# Tuning a minibinder against acylphosphatase

The target is a eukaryotic acylphosphatase: MPRIKYEVFGKVQGVGFRATTQDLAQHIGSLTGYVRNTDRDTVEGEAQGTSARLDKFISGLEKSPAGRVDRVERHDVDEVSGENSFTA

The starting minibinder is: NLYSFLLSSNLSESDKKFLFFLFKNQKSAYSFLKKEGKNVEFFSGEEFTLIRFLVILNFVKRVEKKEGFSFFSKGISEEKREEFFFKVLKRFFD

A model of the two together, with the target as the first chain:
Amino acid sequence: MPRIKYEVFGKVQGVGFRATTQDLAQHIGSLTGYVRNTDRDTVEGEAQGTSARLDKFISGLEKSPAGRVDRVERHDVDEVSGENSFTA
Amino acid sequence: NLYSFLLSSNLSESDKKFLFFLFKNQKSAYSFLKKEGKNVEFFSGEEFTLIRFLVILNFVKRVEKKEGFSFFSKGISEEKREEFFFKVLKRFFD
Repeated sequence: MPRIKYEVFGKVQGVGFRATTQDLAQHIGSLTGYVRNTDRDTVEGEAQGTSARLDKFISGLEKSPAGRVDRVERHDVDEVSGENSFTA
Repeated sequence: NLYSFLLSSNLSESDKKFLFFLFKNQKSAYSFLKKEGKNVEFFSGEEFTLIRFLVILNFVKRVEKKEGFSFFSKGISEEKREEFFFKVLKRFFD
């Protein structure tokens, strides 16, 4: 199962971004991972699912209704087994 | 896209009641969040968009499930409902 690490740059902390991201993951379905605020004024996390679902997830982050997203970075990471939710 | 998916969601009567509650209380929510030092742009634009309200609704439902609380349960006082609402809003904007 593909897994990515991502980081979201922009006006993304204190704007409901993590809750919105969790909603996005649930709407896409069959995604596991997490989202959290960083000490760099960004939001980061990991997401695991099919490549098509990960592409939808990244596109959804870029178009998030929360705050203002300037860019999203992603890279592949090793799969995590036993993960059954997308947490914030 | 995310907006299309959120707009096509089915709404229960409970969901509609929450959205009307949010509409009725959006000025109070704005004032509360401003006092808490939160970014109130989510509320202060020309108006809430439906998508933003739906995101808040879904967040509230996740908190209800986690804490075993029902926002419109028959026995809950309006005071307790307001306490829960503002608690969840503060958390939404963390």

Every structure and binding outcome here is computed, not measured.

## Design 1

What happens when the binder takes p.Leu2Val near its N-terminus and p.Phe59Ile in helix 3?

Result: Predicted affinity is much lower. The binder's Phe59 rested against target Ala19, while Leu2 had no lasting contact. The variant cannot be placed reliably on the target, so the cause is unclear.

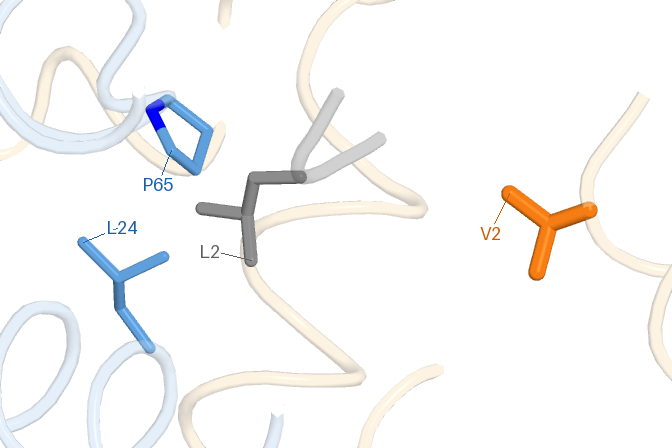
The p.Leu2Val variant on the earlier pose near target Leu24 and Pro65, with the old side chain gray, the new one orange and target residues blue. In every panel, a dashed line is a polar contact in that particular model; only those that persist from model to model count as bonds in the text.

## Design 2

How does the starting binder respond to two loop swaps, p.Leu2Met and p.Glu41Ile?

Result: Predicted affinity is essentially unchanged. Neither position holds onto the target before or after, which probably explains the indifference. The starting binder remains the current lead.

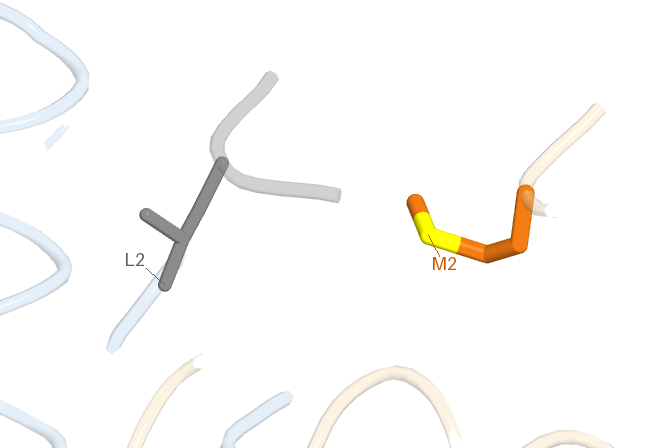
The p.Leu2Met swap, with the old binder on the new pose and no target residue near enough to draw.

## Design 3

What follows from p.Phe5Val in helix 1 and p.Arg62Val in helix 3?

Result: Predicted affinity is far lower, and the binding position becomes uncertain. The binder's Phe5 had no regular partner, but Arg62 hydrogen-bonded to target Gln22, Gln26 and the Ala19 backbone. Valine's side chain cannot make those bonds, so p.Arg62Val is the likelier cause.

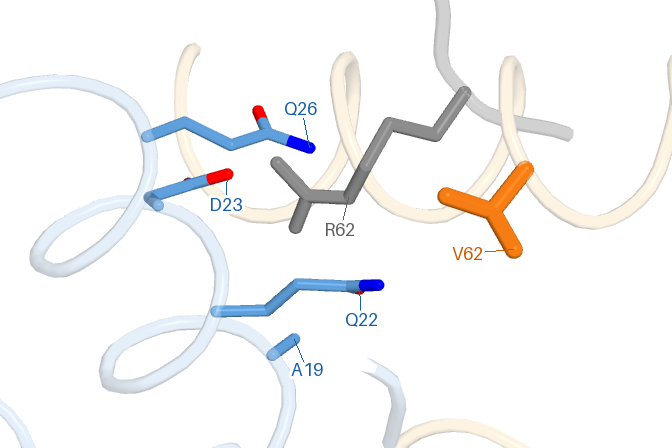
The p.Arg62Val swap beside target Ala19, Gln22, Asp23 and Gln26.

## Design 4

Where do p.Phe59Ser in helix 3 and p.Glu79Lys in helix 4 take the binder?

Result: Predicted affinity is much higher, and this becomes the current lead. The binder's new Ser59 only grazes target Ala19, and position 79 stays out of contact. Binder Tyr3 now meets target Thr20 and Leu24, and binder Leu2 reaches the target's own Ser59, although Arg62 gives up its bonds to target Ala19 and Gln22. Removing the bulky ring may let the binder settle differently, but neither swap is tested alone.

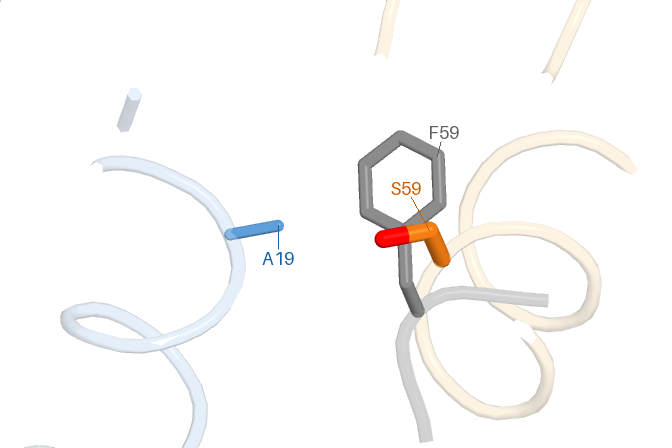
The p.Phe59Ser swap next to target Ala19.

## Design 5

What do p.Leu2Glu and the helix 3 swap p.Val55Lys do to the current lead?

Result: They leave predicted affinity far lower, with no dependable placement. The binder's Leu2 lay against target Ser59, and Val55 against target Ala19 and Thr20. Both nonpolar contacts become charged residues, which may be costly to shield from water.

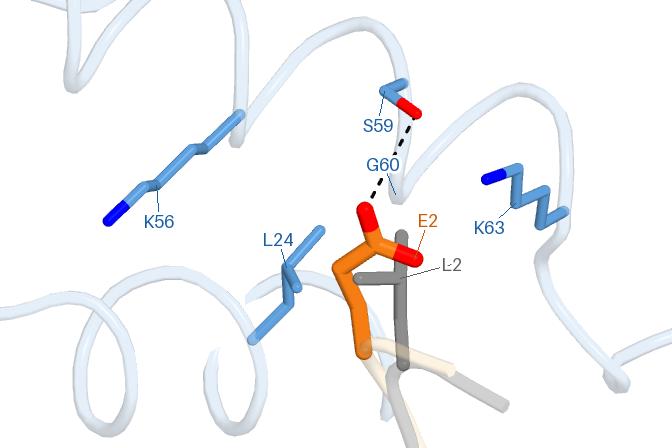
The p.Leu2Glu swap near target Leu24, Lys56, Ser59, Gly60 and Lys63.

## Design 6

How does helix 3 respond to p.Ser59Ala with p.Arg62Trp?

Result: Predicted affinity is much lower, and the complex is poorly defined. In the current lead, Arg62 lies along target Gln22, forms a salt bridge with Asp23 and hydrogen-bonds to Gln26. Tryptophan has no charge to offer, which probably matters more than the small change beside target Ala19.

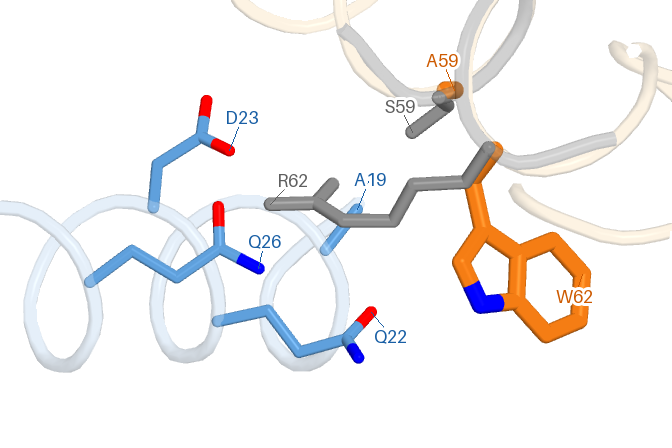
The p.Arg62Trp and p.Ser59Ala variant on the earlier pose, by target Ala19, Gln22, Asp23 and Gln26.

## Design 7

What comes of pairing p.Phe5Ile with p.Phe93Ser, at the end of helix 4?

Result: The pair gives far lower predicted affinity and no trustworthy pose. In the current lead, Phe5 leans on target Asp23 and His27, while Phe93 covers target Gly14 and Val15. Losing either broad aromatic surface could be responsible.

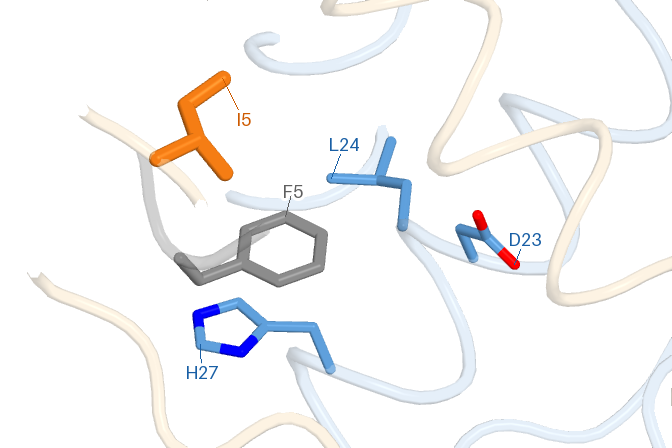
The p.Phe5Ile variant on the earlier pose, near target Asp23, Leu24 and His27.

## Design 8

What is the effect of p.Arg52Gln and p.Arg62Leu, both in helix 3?

Result: Predicted affinity ends up much lower, with the binder's placement unresolved. Its Arg52 hydrogen-bonded to the backbone of target Pro65. Glutamine is shorter and may not reach, while leucine at 62 cannot pair with target Asp23 or Gln26.

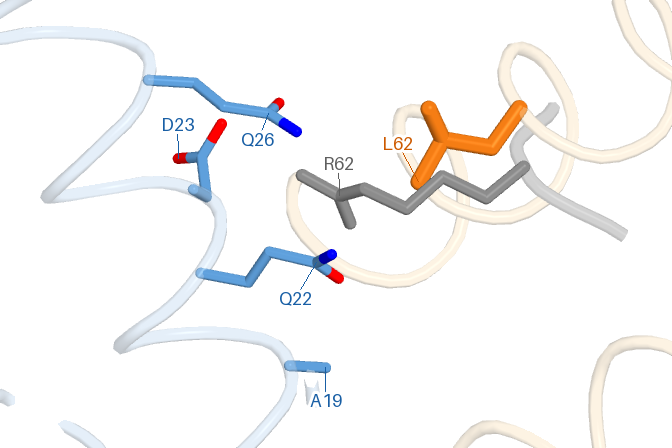
The p.Arg62Leu swap facing target Ala19, Gln22, Asp23 and Gln26.

## Design 9

How do p.Ile51Phe in helix 3 and p.Asp94Ser at the C-terminus fare?

Result: Predicted affinity is higher, making this the current lead. The binder's Phe51 keeps isoleucine's contact with target Pro65, and aromatic rings often suit proline. Ser94 retains backbone bonds to target Gly14 and Arg18, adding a backbone bond to Asn37 and a side-chain bond to Arg18. The backbone of binder Arg91 also engages target Arg18, while binder Glu41 loses a salt bridge to target Lys11. Either swap could supply the gain.

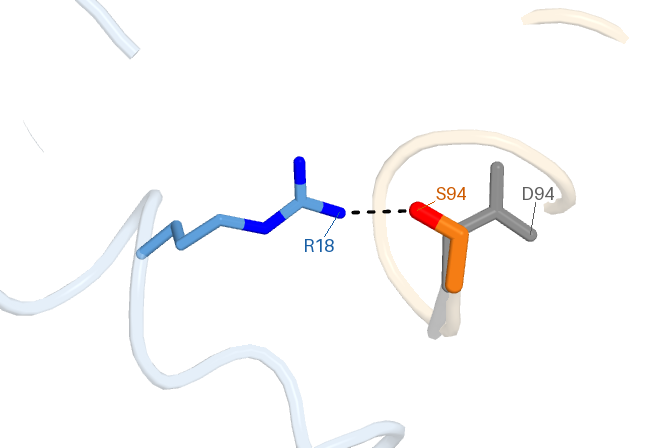
The p.Asp94Ser swap beside target Arg18.

## Design 10

What if p.Phe51Ile restores the earlier residue while p.Phe93Leu alters helix 4?

Result: Predicted affinity is far lower. The binder's Ile51 still touches target Pro65, and Leu93 meets target Gly14 and Val15, where Phe93 had come to merely brush Gly14. The salt bridge from binder Glu41 to target Lys11 returns. However, binder Arg91 and Ser94 lose their backbone bonds to target Arg18 and Gly14, respectively, suggesting that these bonds outweigh the contacts gained.

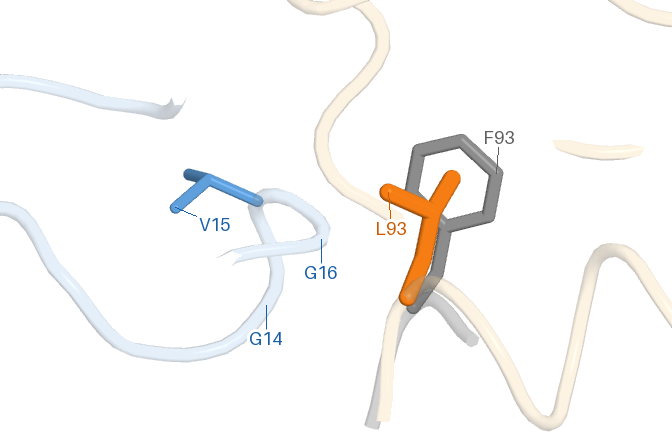
The p.Phe93Leu swap by target Gly14, Val15 and Gly16.

## Design 11

What do p.Leu2Met, p.Tyr30Arg in helix 2 and p.Phe85Leu in helix 4 do together?

Result: The trio gives higher predicted affinity and becomes the current lead. The binder's Leu2 only skimmed the target, whereas flexible Met2 settles against target Ser59 and Gly60. Positions 30 and 85 stay off the interface, and binder Arg91 now sits near the like charge of target Arg18. Methionine is a plausible contributor, but it is not isolated here, and Design 2 carried it without benefit.

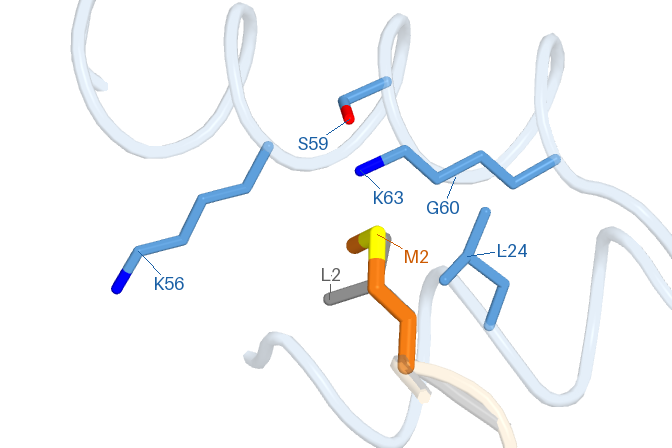
The p.Leu2Met swap near target Leu24, Lys56, Ser59, Gly60 and Lys63.

## Design 12

How does the current lead handle p.Phe5Asn with the loop swaps p.Asn39Phe and p.Ser94Tyr?

Result: Predicted affinity is much lower. The binder's Asn5 keeps target His27 but loses Asp23, and position 39 drops its faint contact with target Lys11 and Gly14. Tyr94 still bonds to target Gly14 and Asn37, but no longer to Arg18. Binder Tyr3 also leaves target Leu24. New contacts from binder Met2, Leu6 and Phe51 apparently fail to compensate.

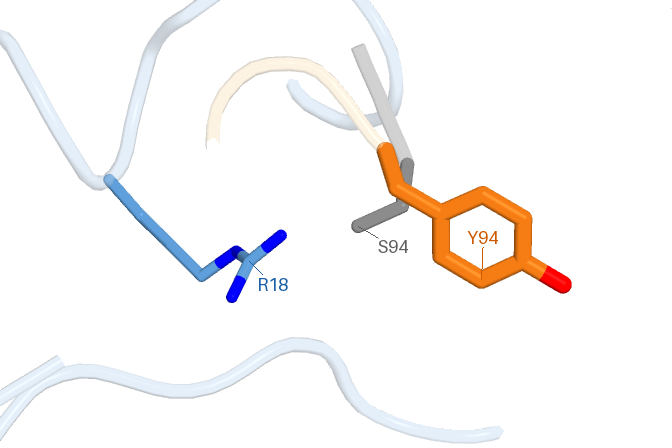
The p.Ser94Tyr swap next to target Arg18.

## Design 13

What happens with the neighboring helix 4 swaps p.Phe92Leu and p.Phe93His?

Result: Far lower predicted affinity follows, without a credible bound arrangement. The binder's Phe92 lay over target Gly16 and Ala19, small residues that let a flat ring approach closely. Phe93 had little direct contact, but it may help position the binder's tail.

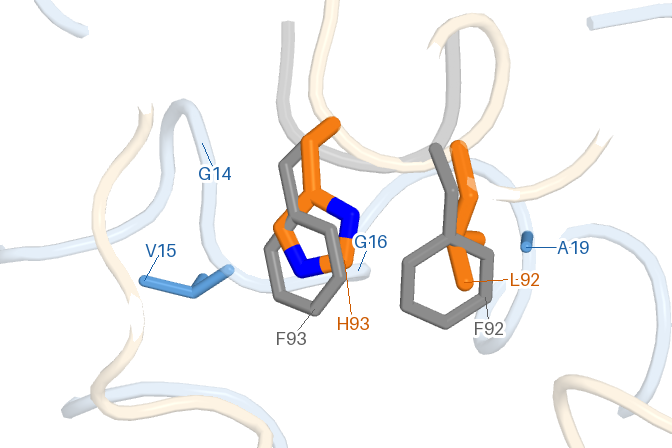
The p.Phe92Leu and p.Phe93His swaps near target Gly14, Val15, Gly16 and Ala19.

## Design 14

What about p.Phe5Lys together with p.Asn58Pro in helix 3?

Result: Predicted affinity is much lower, and no clear pose emerges. The binder's Phe5 and Asn58 both touched target Asp23, Asn58 through a hydrogen bond. Proline cannot donate that bond and may kink the helix, while lysine removes the ring beside target His27.

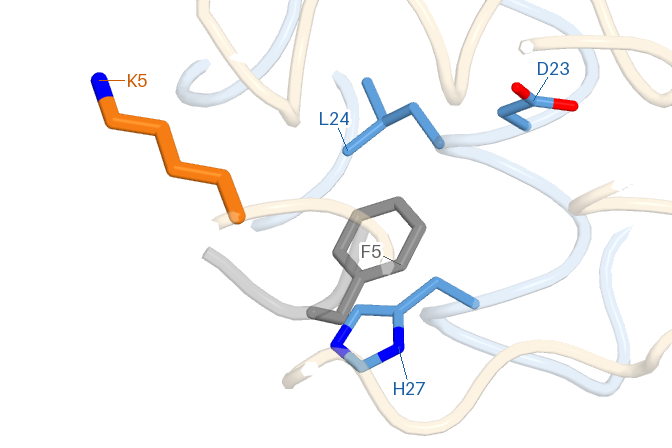
The p.Phe5Lys variant on the earlier pose, by target Asp23, Leu24 and His27.

## Design 15

Where does the combination of p.Arg52Phe, p.Arg62Asp and p.Arg91Lys lead?

Result: It leads to far lower predicted affinity and an uncertain complex. The binder's Arg52 was only just reaching target Pro65, while Arg91 bonded to target Arg18 and the Ala88 backbone. Aspartate at 62 would face the like charge of target Asp23, a likely problem, though the other swaps may contribute.

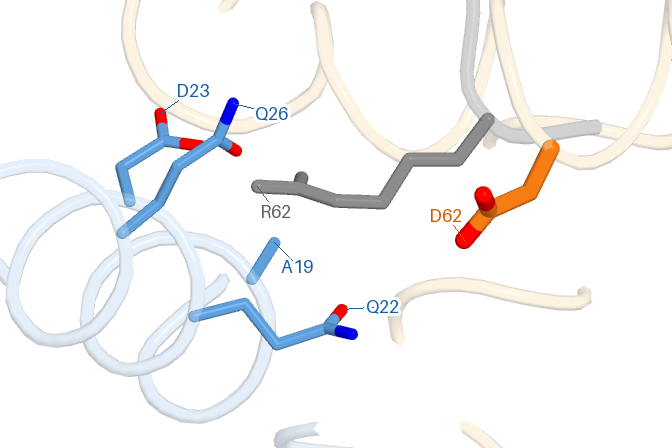
The p.Arg62Asp variant on the earlier pose, near target Ala19, Gln22, Asp23 and Gln26.

## Design 16

How do p.Glu41Leu and p.Arg62Glu compare with the current lead?

Result: Predicted affinity is much lower, with no reliable placement. The binder's Glu41 has no stable partner in the current lead, so suspicion falls on position 62. Glutamate is longer than aspartate but equally unable to form a salt bridge with target Asp23.

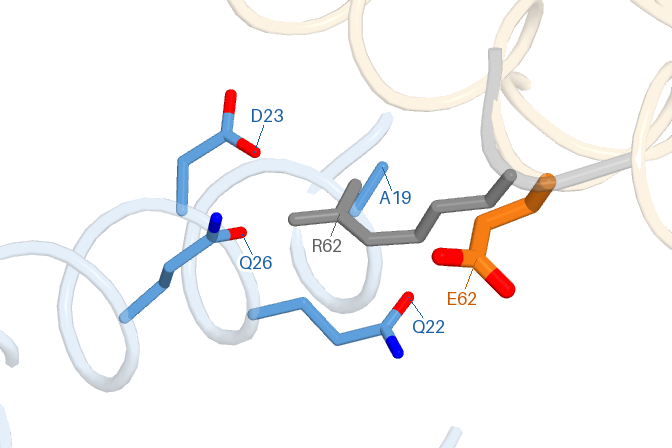
The p.Arg62Glu variant on the earlier pose, by target Ala19, Gln22, Asp23 and Gln26.

## Design 17

What results from p.Met2Glu alongside p.Val55Phe?

Result: Predicted affinity is far lower. The binder's Glu2 keeps methionine's contacts, adding a hydrogen bond to target Ser59 and a salt bridge with Lys63. Phe55 leaves target Ala19 and touches Thr20, Asp23 and Pro65, while binder Arg91 loses its bonds to target Arg18 and Ala88. The large ring may push the binder out of position.

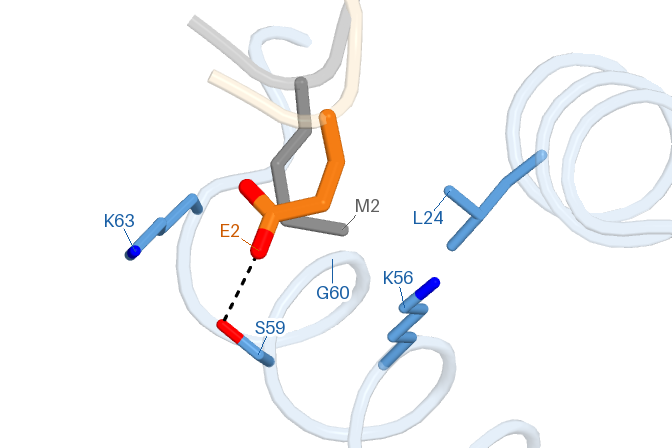
The p.Met2Glu swap near target Leu24, Lys56, Ser59, Gly60 and Lys63.

## Design 18

And what if p.Met2Glu is paired with p.Val55Ser?

Result: Predicted affinity is lower than the current lead's. The binder's Glu2 again pairs with target Lys63, and Ser55 trades valine's nonpolar contact with target Ala19 and Thr20 for hydrogen bonds to Thr20 and Asp23. The loss is milder than in Design 17, which differs only at 55, so serine appears better tolerated there than phenylalanine.

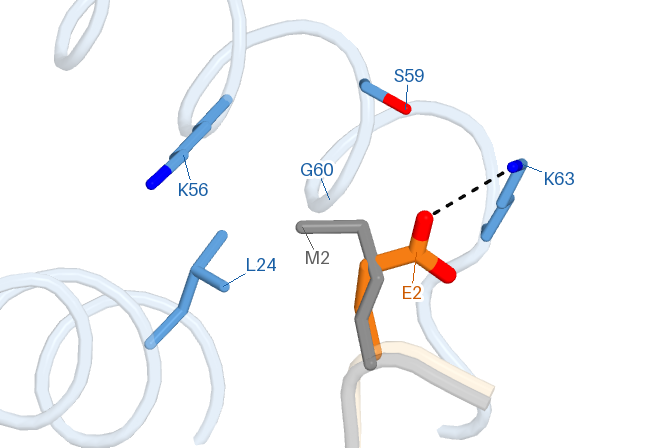
The p.Met2Glu swap with target Leu24, Lys56, Ser59, Gly60 and Lys63 alongside.

## What the predictions favor

Design 11 is the best overall, with a confidently modelled interface and much higher predicted affinity than the start. It carries p.Leu2Met, p.Tyr30Arg, p.Ile51Phe, p.Phe59Ser, p.Glu79Lys, p.Phe85Leu and p.Asp94Ser.

Its sequence is: NMYSFLLSSNLSESDKKFLFFLFKNQKSARSFLKKEGKNVEFFSGEEFTLFRFLVILNSVKRVEKKEGFSFFSKGISEKKREEFLFKVLKRFFS

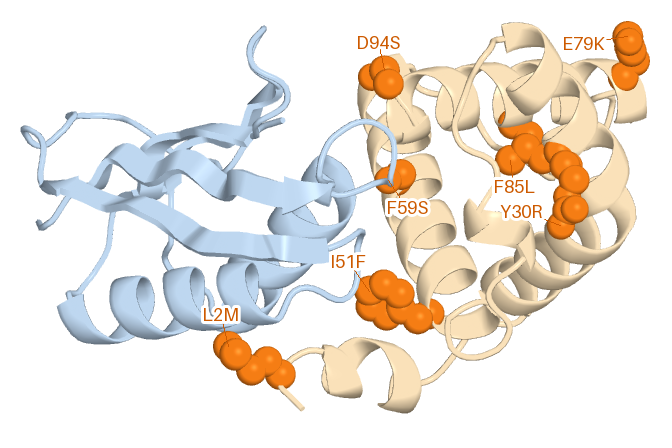
The final complex, with the target pale blue, the binder pale orange and side chains that differ from the start as orange spheres.

Because swaps always come in groups, these preferences are inferences. Around target Asp23, the predictions favor binder Arg62 for the salt bridge and the bond to target Gln26, Asn58 as a hydrogen-bond donor, and Leu6 and aromatic Phe5 for surface contact. Near target Ala19 and Thr20, they favor compact, nonpolar Val55 and a small serine at binder position 59.

At the binder's N-terminus, Met2 suits target Ser59 and Gly60, while Tyr3 spans target Thr20, Leu24 and Pro65. Binder Phe51 also covers that proline. At the C-terminus, the preference is for Phe92 over target Gly16 and Ala19, a retained Phe93, and Arg91 with a small, polar Ser94 to bond to target Arg18.

The predictions argue against hydrophobic or acidic replacements for binder Arg62, bulk or charge at 55, proline at 58, and removing the rings at 5, 92 or 93. Glutamate at 2 appears only in designs with lower predicted affinity, even when it gains a salt bridge, so judge each new contact against what is lost elsewhere.